Side-chain replacements in a nanobody against an EndoU domain

The target is an EndoU domain-containing protein from Ruminiclostridium herbifermentans: MENKILYGERSNGNKLIGGHSPQINNANPNYAVEVISENADGTKVVKFTTQYSNGNLAKIKTSTLFPENWSNKNIIDSIKTVGDTPPIGVRDNLTLHRGIVNGVEIDVIKDGNNVISGYPTGGKLTPGFNPVK

The starting nanobody, numbered sequentially along its chain, is: QVQLVESGGGLVQAGGSLRLSCAASGYTSDIFWMGWFRQAPGKEREGVAAMTLISEKTLYADSVKGRFTISRDKGKNTVYLQMDSLKPEDTATYYCAAASGDDPISDKLQWGQGTQVTVSS

All structures and outcomes here are a structural model's predictions, plausible but untested by experiment.

1. We begin with I54T+S55A+L59S in the binder's CDR2. By the model, this variant is far less likely to bind than its parent, the starting nanobody. In the parent, I54 rests against target E34, S55 hydrogen-bonds to target N26 and E34, and L59 nestles among target N30, Y31, A32, T49, T50 and L57. The variant has no reliable placement, so we can only infer the cause: alanine lacks the hydroxyl of S55, and serine fills little of the leucine's space.

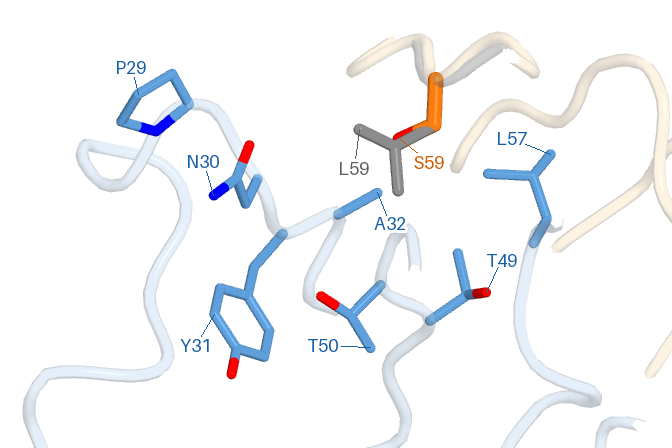
L59S beside target Y31, A32, T49 and L57, with the old side chain gray, the new one orange and target residues blue. Each close-up shows one of several predicted models, with close polar atoms joined by dashes; only those that persist from model to model count as bonds in the text.

2. With L59Q+D107Y, predicted binding becomes much less likely, and the model cannot settle on a complex. Glutamine brings a polar amide to the site that suited leucine. In CDR3, the parent's D107 lies against target K61 and hydrogen-bonds to target T62, an arrangement that a bulky tyrosine may be unable to copy. Either replacement could be responsible.

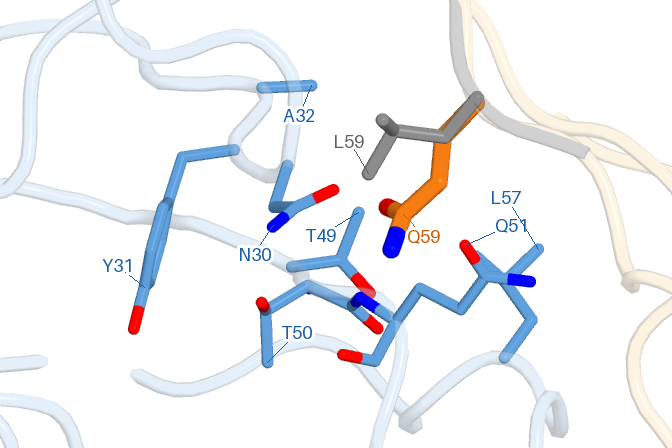
L59Q, overlaid on the parent's pose, with target Y31, A32, T49 and L57.

3. Next is T52I+L59Y, which the model also finds far less likely to bind. The parent's T52 fits against target A32, V33 and E34, beside the patch that holds the binder's L59. Both replacements add bulk, so crowding is a reasonable guess, although there is no dependable pose in which to check it.

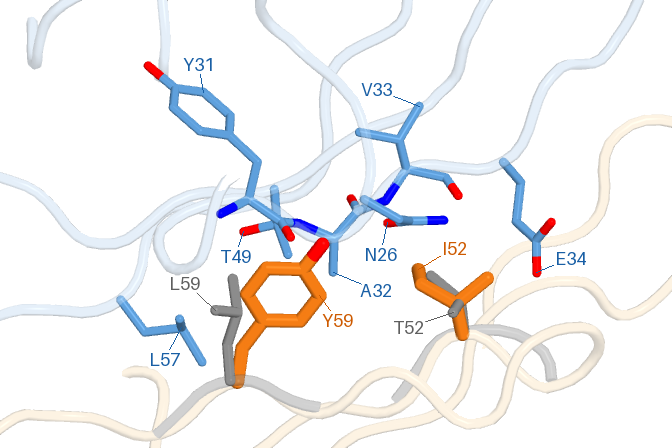
T52I+L59Y, overlaid on the parent's pose, with target A32, V33, E34 and T49.

4. The variant I54L+S55D is less likely to bind, by the model. In the parent, both binder positions hydrogen-bond to target E34 through their backbones, and the S55 side chain adds another bond. Now L54 only grazes that glutamate, and D55 keeps just the bond to target N26. Placing a carboxylate beside target E34 plausibly pushes the loop away, though leucine's different branching may contribute.

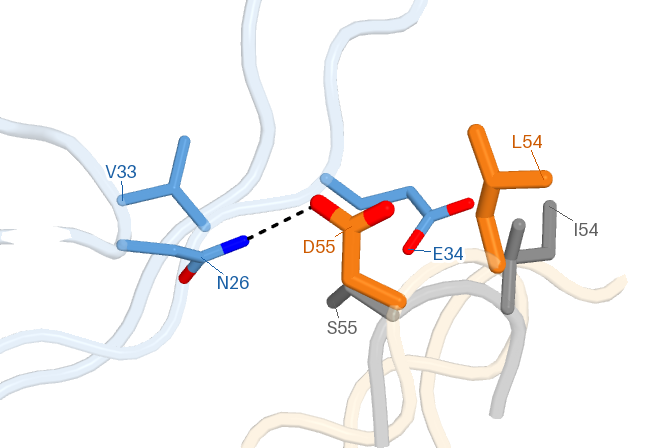
I54L+S55D with target N26, V33 and E34.

5. For F32W+S100R+L109E, the model predicts a lower chance of binding. In CDR1, W32 keeps the phenylalanine's contacts with target E34 and K47 but trades target I60 for I36. Binder position 109 also leaves target I60, moving to target K59. The R100 backbone gains a bond to target K47 as the S106 backbone loses one, and framework E44 forms a salt bridge with target R10. The new polar contacts may not make up for uncovering the hydrophobic I60.

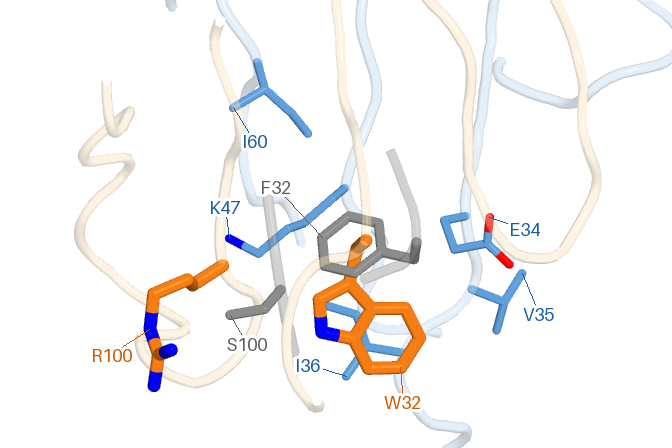
F32W+S100R with target E34, I36, K47 and I60.

6. T52D+L109G leaves the nanobody much less likely to bind in the model, with no trustworthy pose. Aspartate would put a negative charge where threonine touched target E34. Glycine removes the side chain that leaned on target I60 and may also loosen CDR3. We cannot separate these costs.

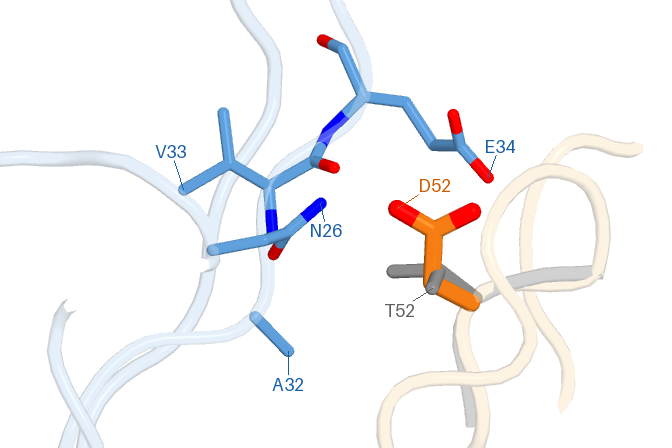
T52D, overlaid on the parent's pose, with target N26, A32, V33 and E34.

7. Now take K57N+D107Y: by the model, binding is far less likely. The parent's K57 reaches the target backbone at N26, N28 and Y31, and asparagine is probably too short to do the same. D107Y again removes the carboxylate near target T62. No convincing complex emerges, so the starting nanobody remains the parent.

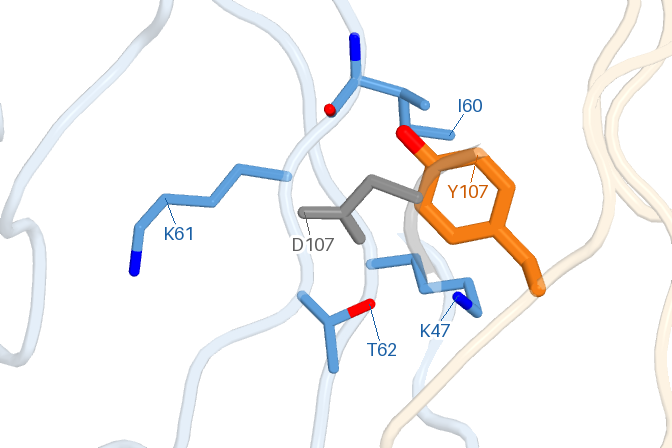
D107Y, overlaid on the parent's pose, with target I60, K61 and T62.

8. L53I+I105Y is more likely to bind, according to the model. Binder L53 only brushed target E34, whereas I53 hydrogen-bonds to it through the backbone. Binder I105 had no lasting contact, whereas Y105 lies against target V45 and K124. An aromatic ring suits both a valine and the hydrocarbon stem of a lysine, but either replacement could supply the gain. Both pass into the new parent.

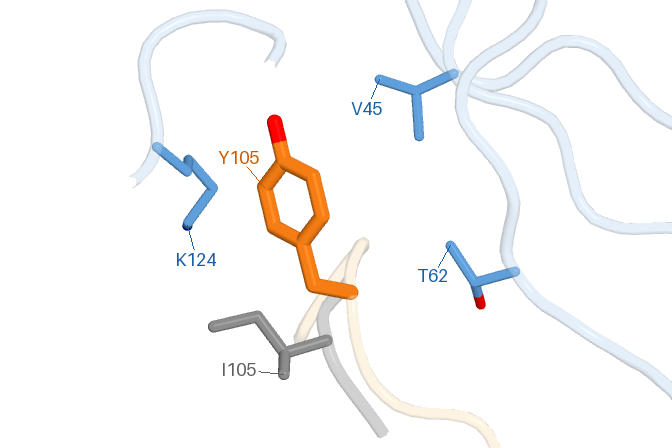
I105Y with target V45, T62 and K124.

9. The CDR3 replacements P104E+Y105R+S106E lower the modelled likelihood of binding. E104 touches target V45 and forms a salt bridge with target K124, where proline made only glancing contacts. But R105 loses target V45 and sets a positive charge beside K124, and E106 gives up the serine's backbone bonds to target K47 and T62. Those losses seem to outweigh the salt bridge, and the parent stays.

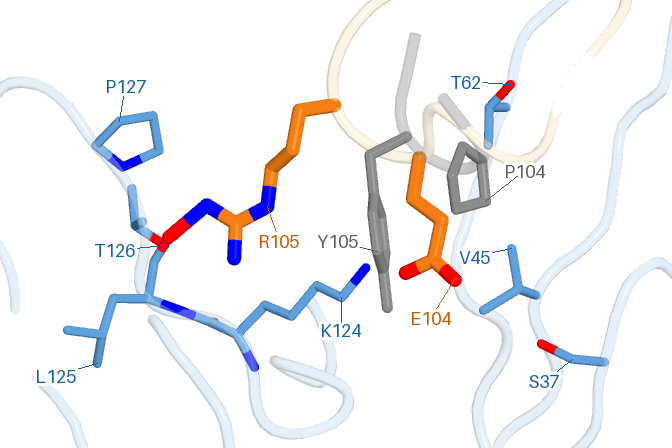
P104E+Y105R near target V45, T62 and K124, with the parent overlaid on the variant's pose.

10. With W33Y+K108E+L109E, the model finds binding more likely. Y33 keeps the tryptophan's contact with target I60 but not with T49, and position 108 has no steady partner before or after. E109 lies against target I60 as leucine did and adds a hydrogen bond to its backbone, while binder A99 picks up target K47. Glutamate can offer both a short hydrocarbon stem and a polar tip, which may help. Yet L109E also appeared in variant 5, where it left I60, so its role seems to depend on its neighbours. All three replacements are carried forward.

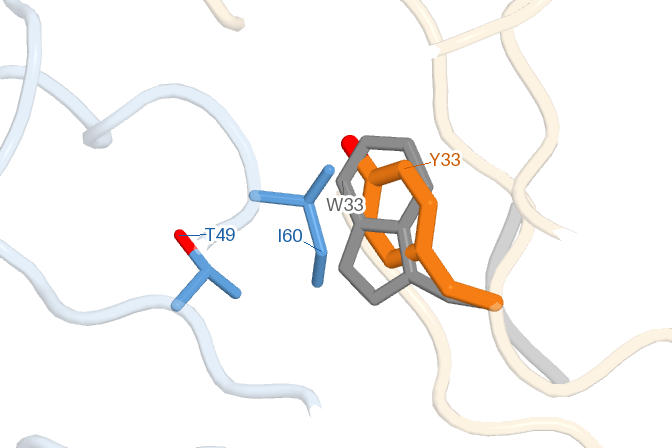
W33Y with target T49 and I60.

11. Y33D+S55G is predicted to be far less likely to bind than this new parent. D33 still touches target I60 and reaches K47, but G55 loses the serine's bonds to target N26, V33 and E34. The nanobody shifts, breaking backbone bonds from I54 to target E34 and from S106 to target K47 and T62. Losing the ring, the hydroxyl or both apparently disturbs even CDR3.

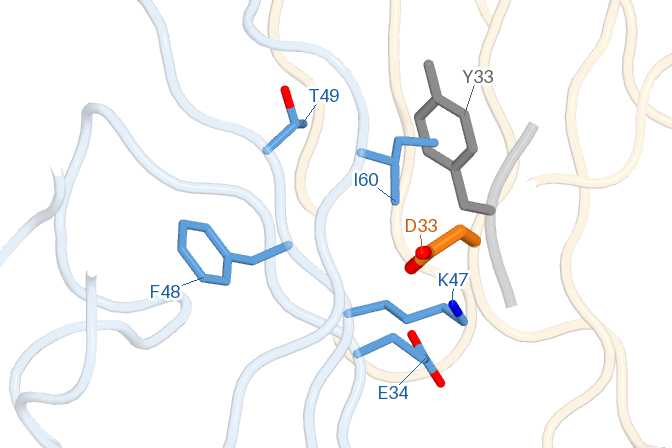
Y33D with target E34, K47, T49 and I60.

12. D103N+D107N is about as likely to bind as the parent, by the model. Binder position 103 skims target K47 either way. N107 keeps the hydrogen bond to the backbone of target T62 but drops the contact with K61. Neither negative charge appears essential, perhaps because a similarly sized amide can still make that bond. The parent is retained.

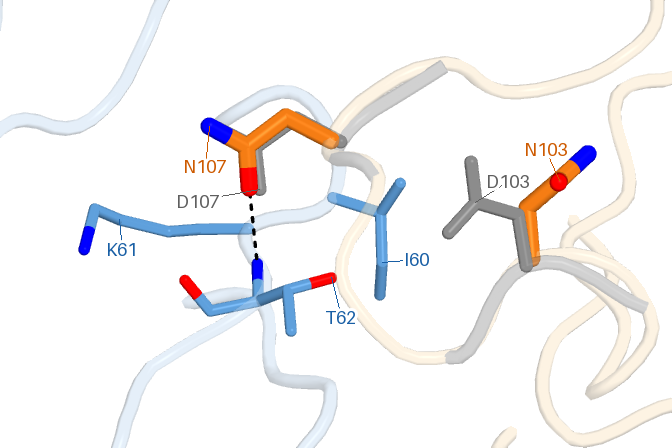
D103N+D107N with target I60, K61 and T62.

13. F32V+P104K raises the predicted likelihood of binding. V32 touches target E34 and I36, just as phenylalanine does in the parent, so the ring looks dispensable. K104 settles against target I36, which proline barely reached. Target K47 gains a bond to the backbone of binder D103 and loses its contact with binder A99. Removing proline may let CDR3 sit more comfortably, though the valine could matter as well. This variant becomes the parent.

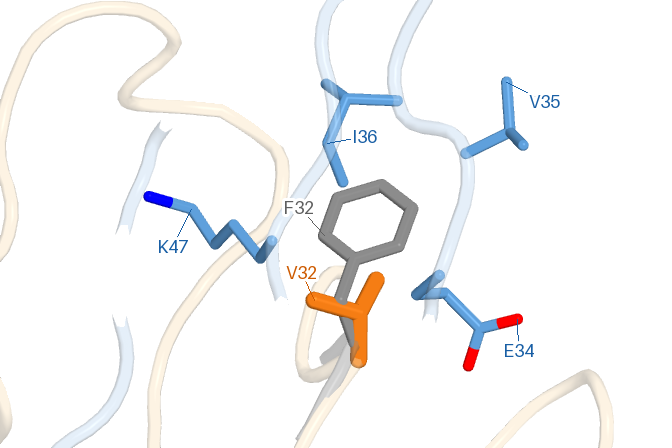
F32V with target E34, I36 and K47.

14. For V32N+Y33S, the model makes binding much less likely. N32 keeps the valine's partners and adds target K47, but S33 hardly reaches target I60. Binder A99, S100 and G101 engage target K47 as D103 lets go. Meanwhile S55 loses its side-chain bond to target E34, and binder Y60 its backbone bond to target Q51. Extra contacts around K47 seem a poor exchange for those bonds and the aromatic cover over I60.

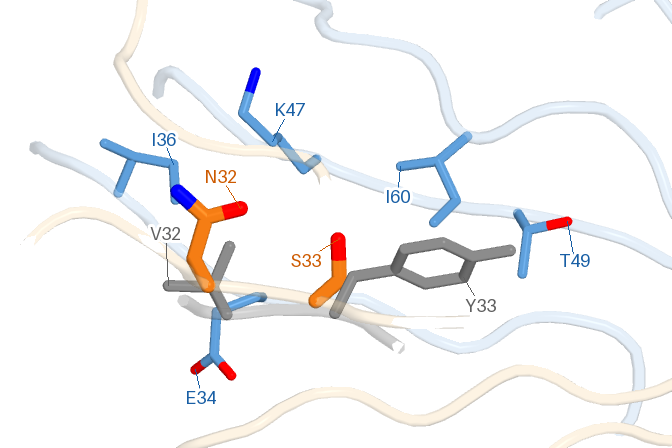
V32N+Y33S with target E34, I36, K47 and I60.

15. Y33R+T52D is far less likely to bind, by the model, which cannot place it reliably. Arginine replaces the ring on target I60 with a positive charge near target K47, and aspartate again brings a negative charge toward target E34. Repulsion at either site is a plausible explanation.

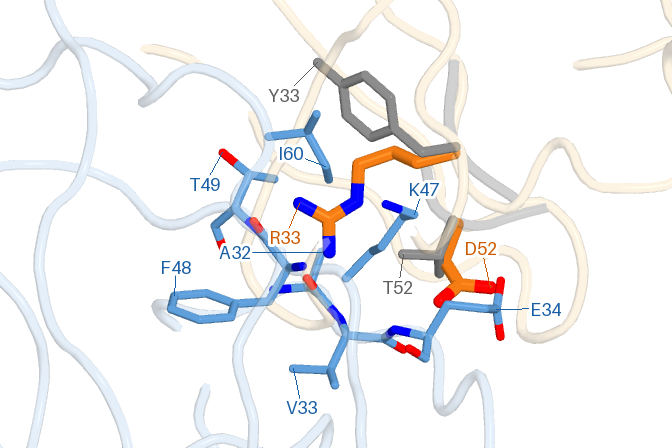
Y33R+T52D, overlaid on the parent's pose, with target A32, E34, K47 and I60.

The best design overall is variant 13, which carries F32V+W33Y+L53I+P104K+I105Y+K108E+L109E. By the model, it has a confident interface and is far more likely to bind than the starting nanobody.

Its sequence is: QVQLVESGGGLVQAGGSLRLSCAASGYTSDIVYMGWFRQAPGKEREGVAAMTIISEKTLYADSVKGRFTISRDKGKNTVYLQMDSLKPEDTATYYCAAASGDDKYSDEEQWGQGTQVTVSS

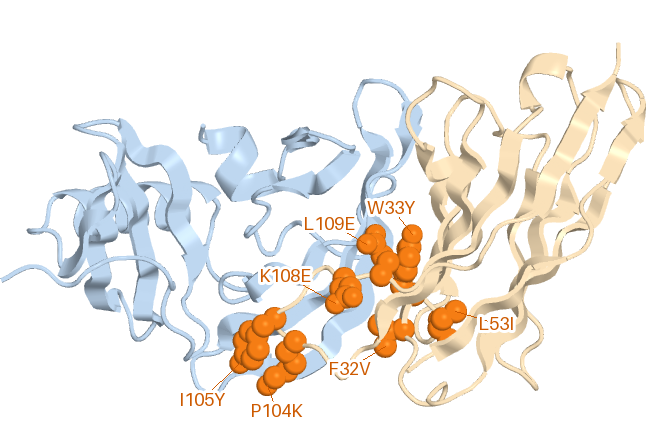
The final complex, with the target pale blue, the binder pale orange and side chains that differ from the start as orange spheres.

So what does this target want from a binder? Every variant combines replacements, so preferences at single positions are inferences. The predictions favor a CDR2 that fits closely along target residues 26 to 34: a small, uncharged T52, backbone bonds from I53 and I54 to target E34, a hydroxyl at 55, a long lysine at 57 and a leucine filling the site at 59. The unchanged framework supports this, with Y60, D62 and K65 bonding to target Q51 and E44 pairing with target R10.

Around target I60, the predictions favor an aromatic ring at binder position 33 and a side chain at 109 that stays in contact, as glutamate does in the final design. A modest hydrophobic residue is enough at 32. In CDR3, they favor K104 against target I36, a tyrosine at 105 against target K124, a serine at 106 whose backbone meets target K47 and T62, and a compact hydrogen-bonding residue, aspartate or asparagine, at 107.

They disfavor acidic side chains beside target E34, polar or bulky substitutes for binder L59, a large ring at 107, and small or charged residues at 33. A new salt bridge is not predicted to rescue a design that gives up its packing and backbone hydrogen bonds.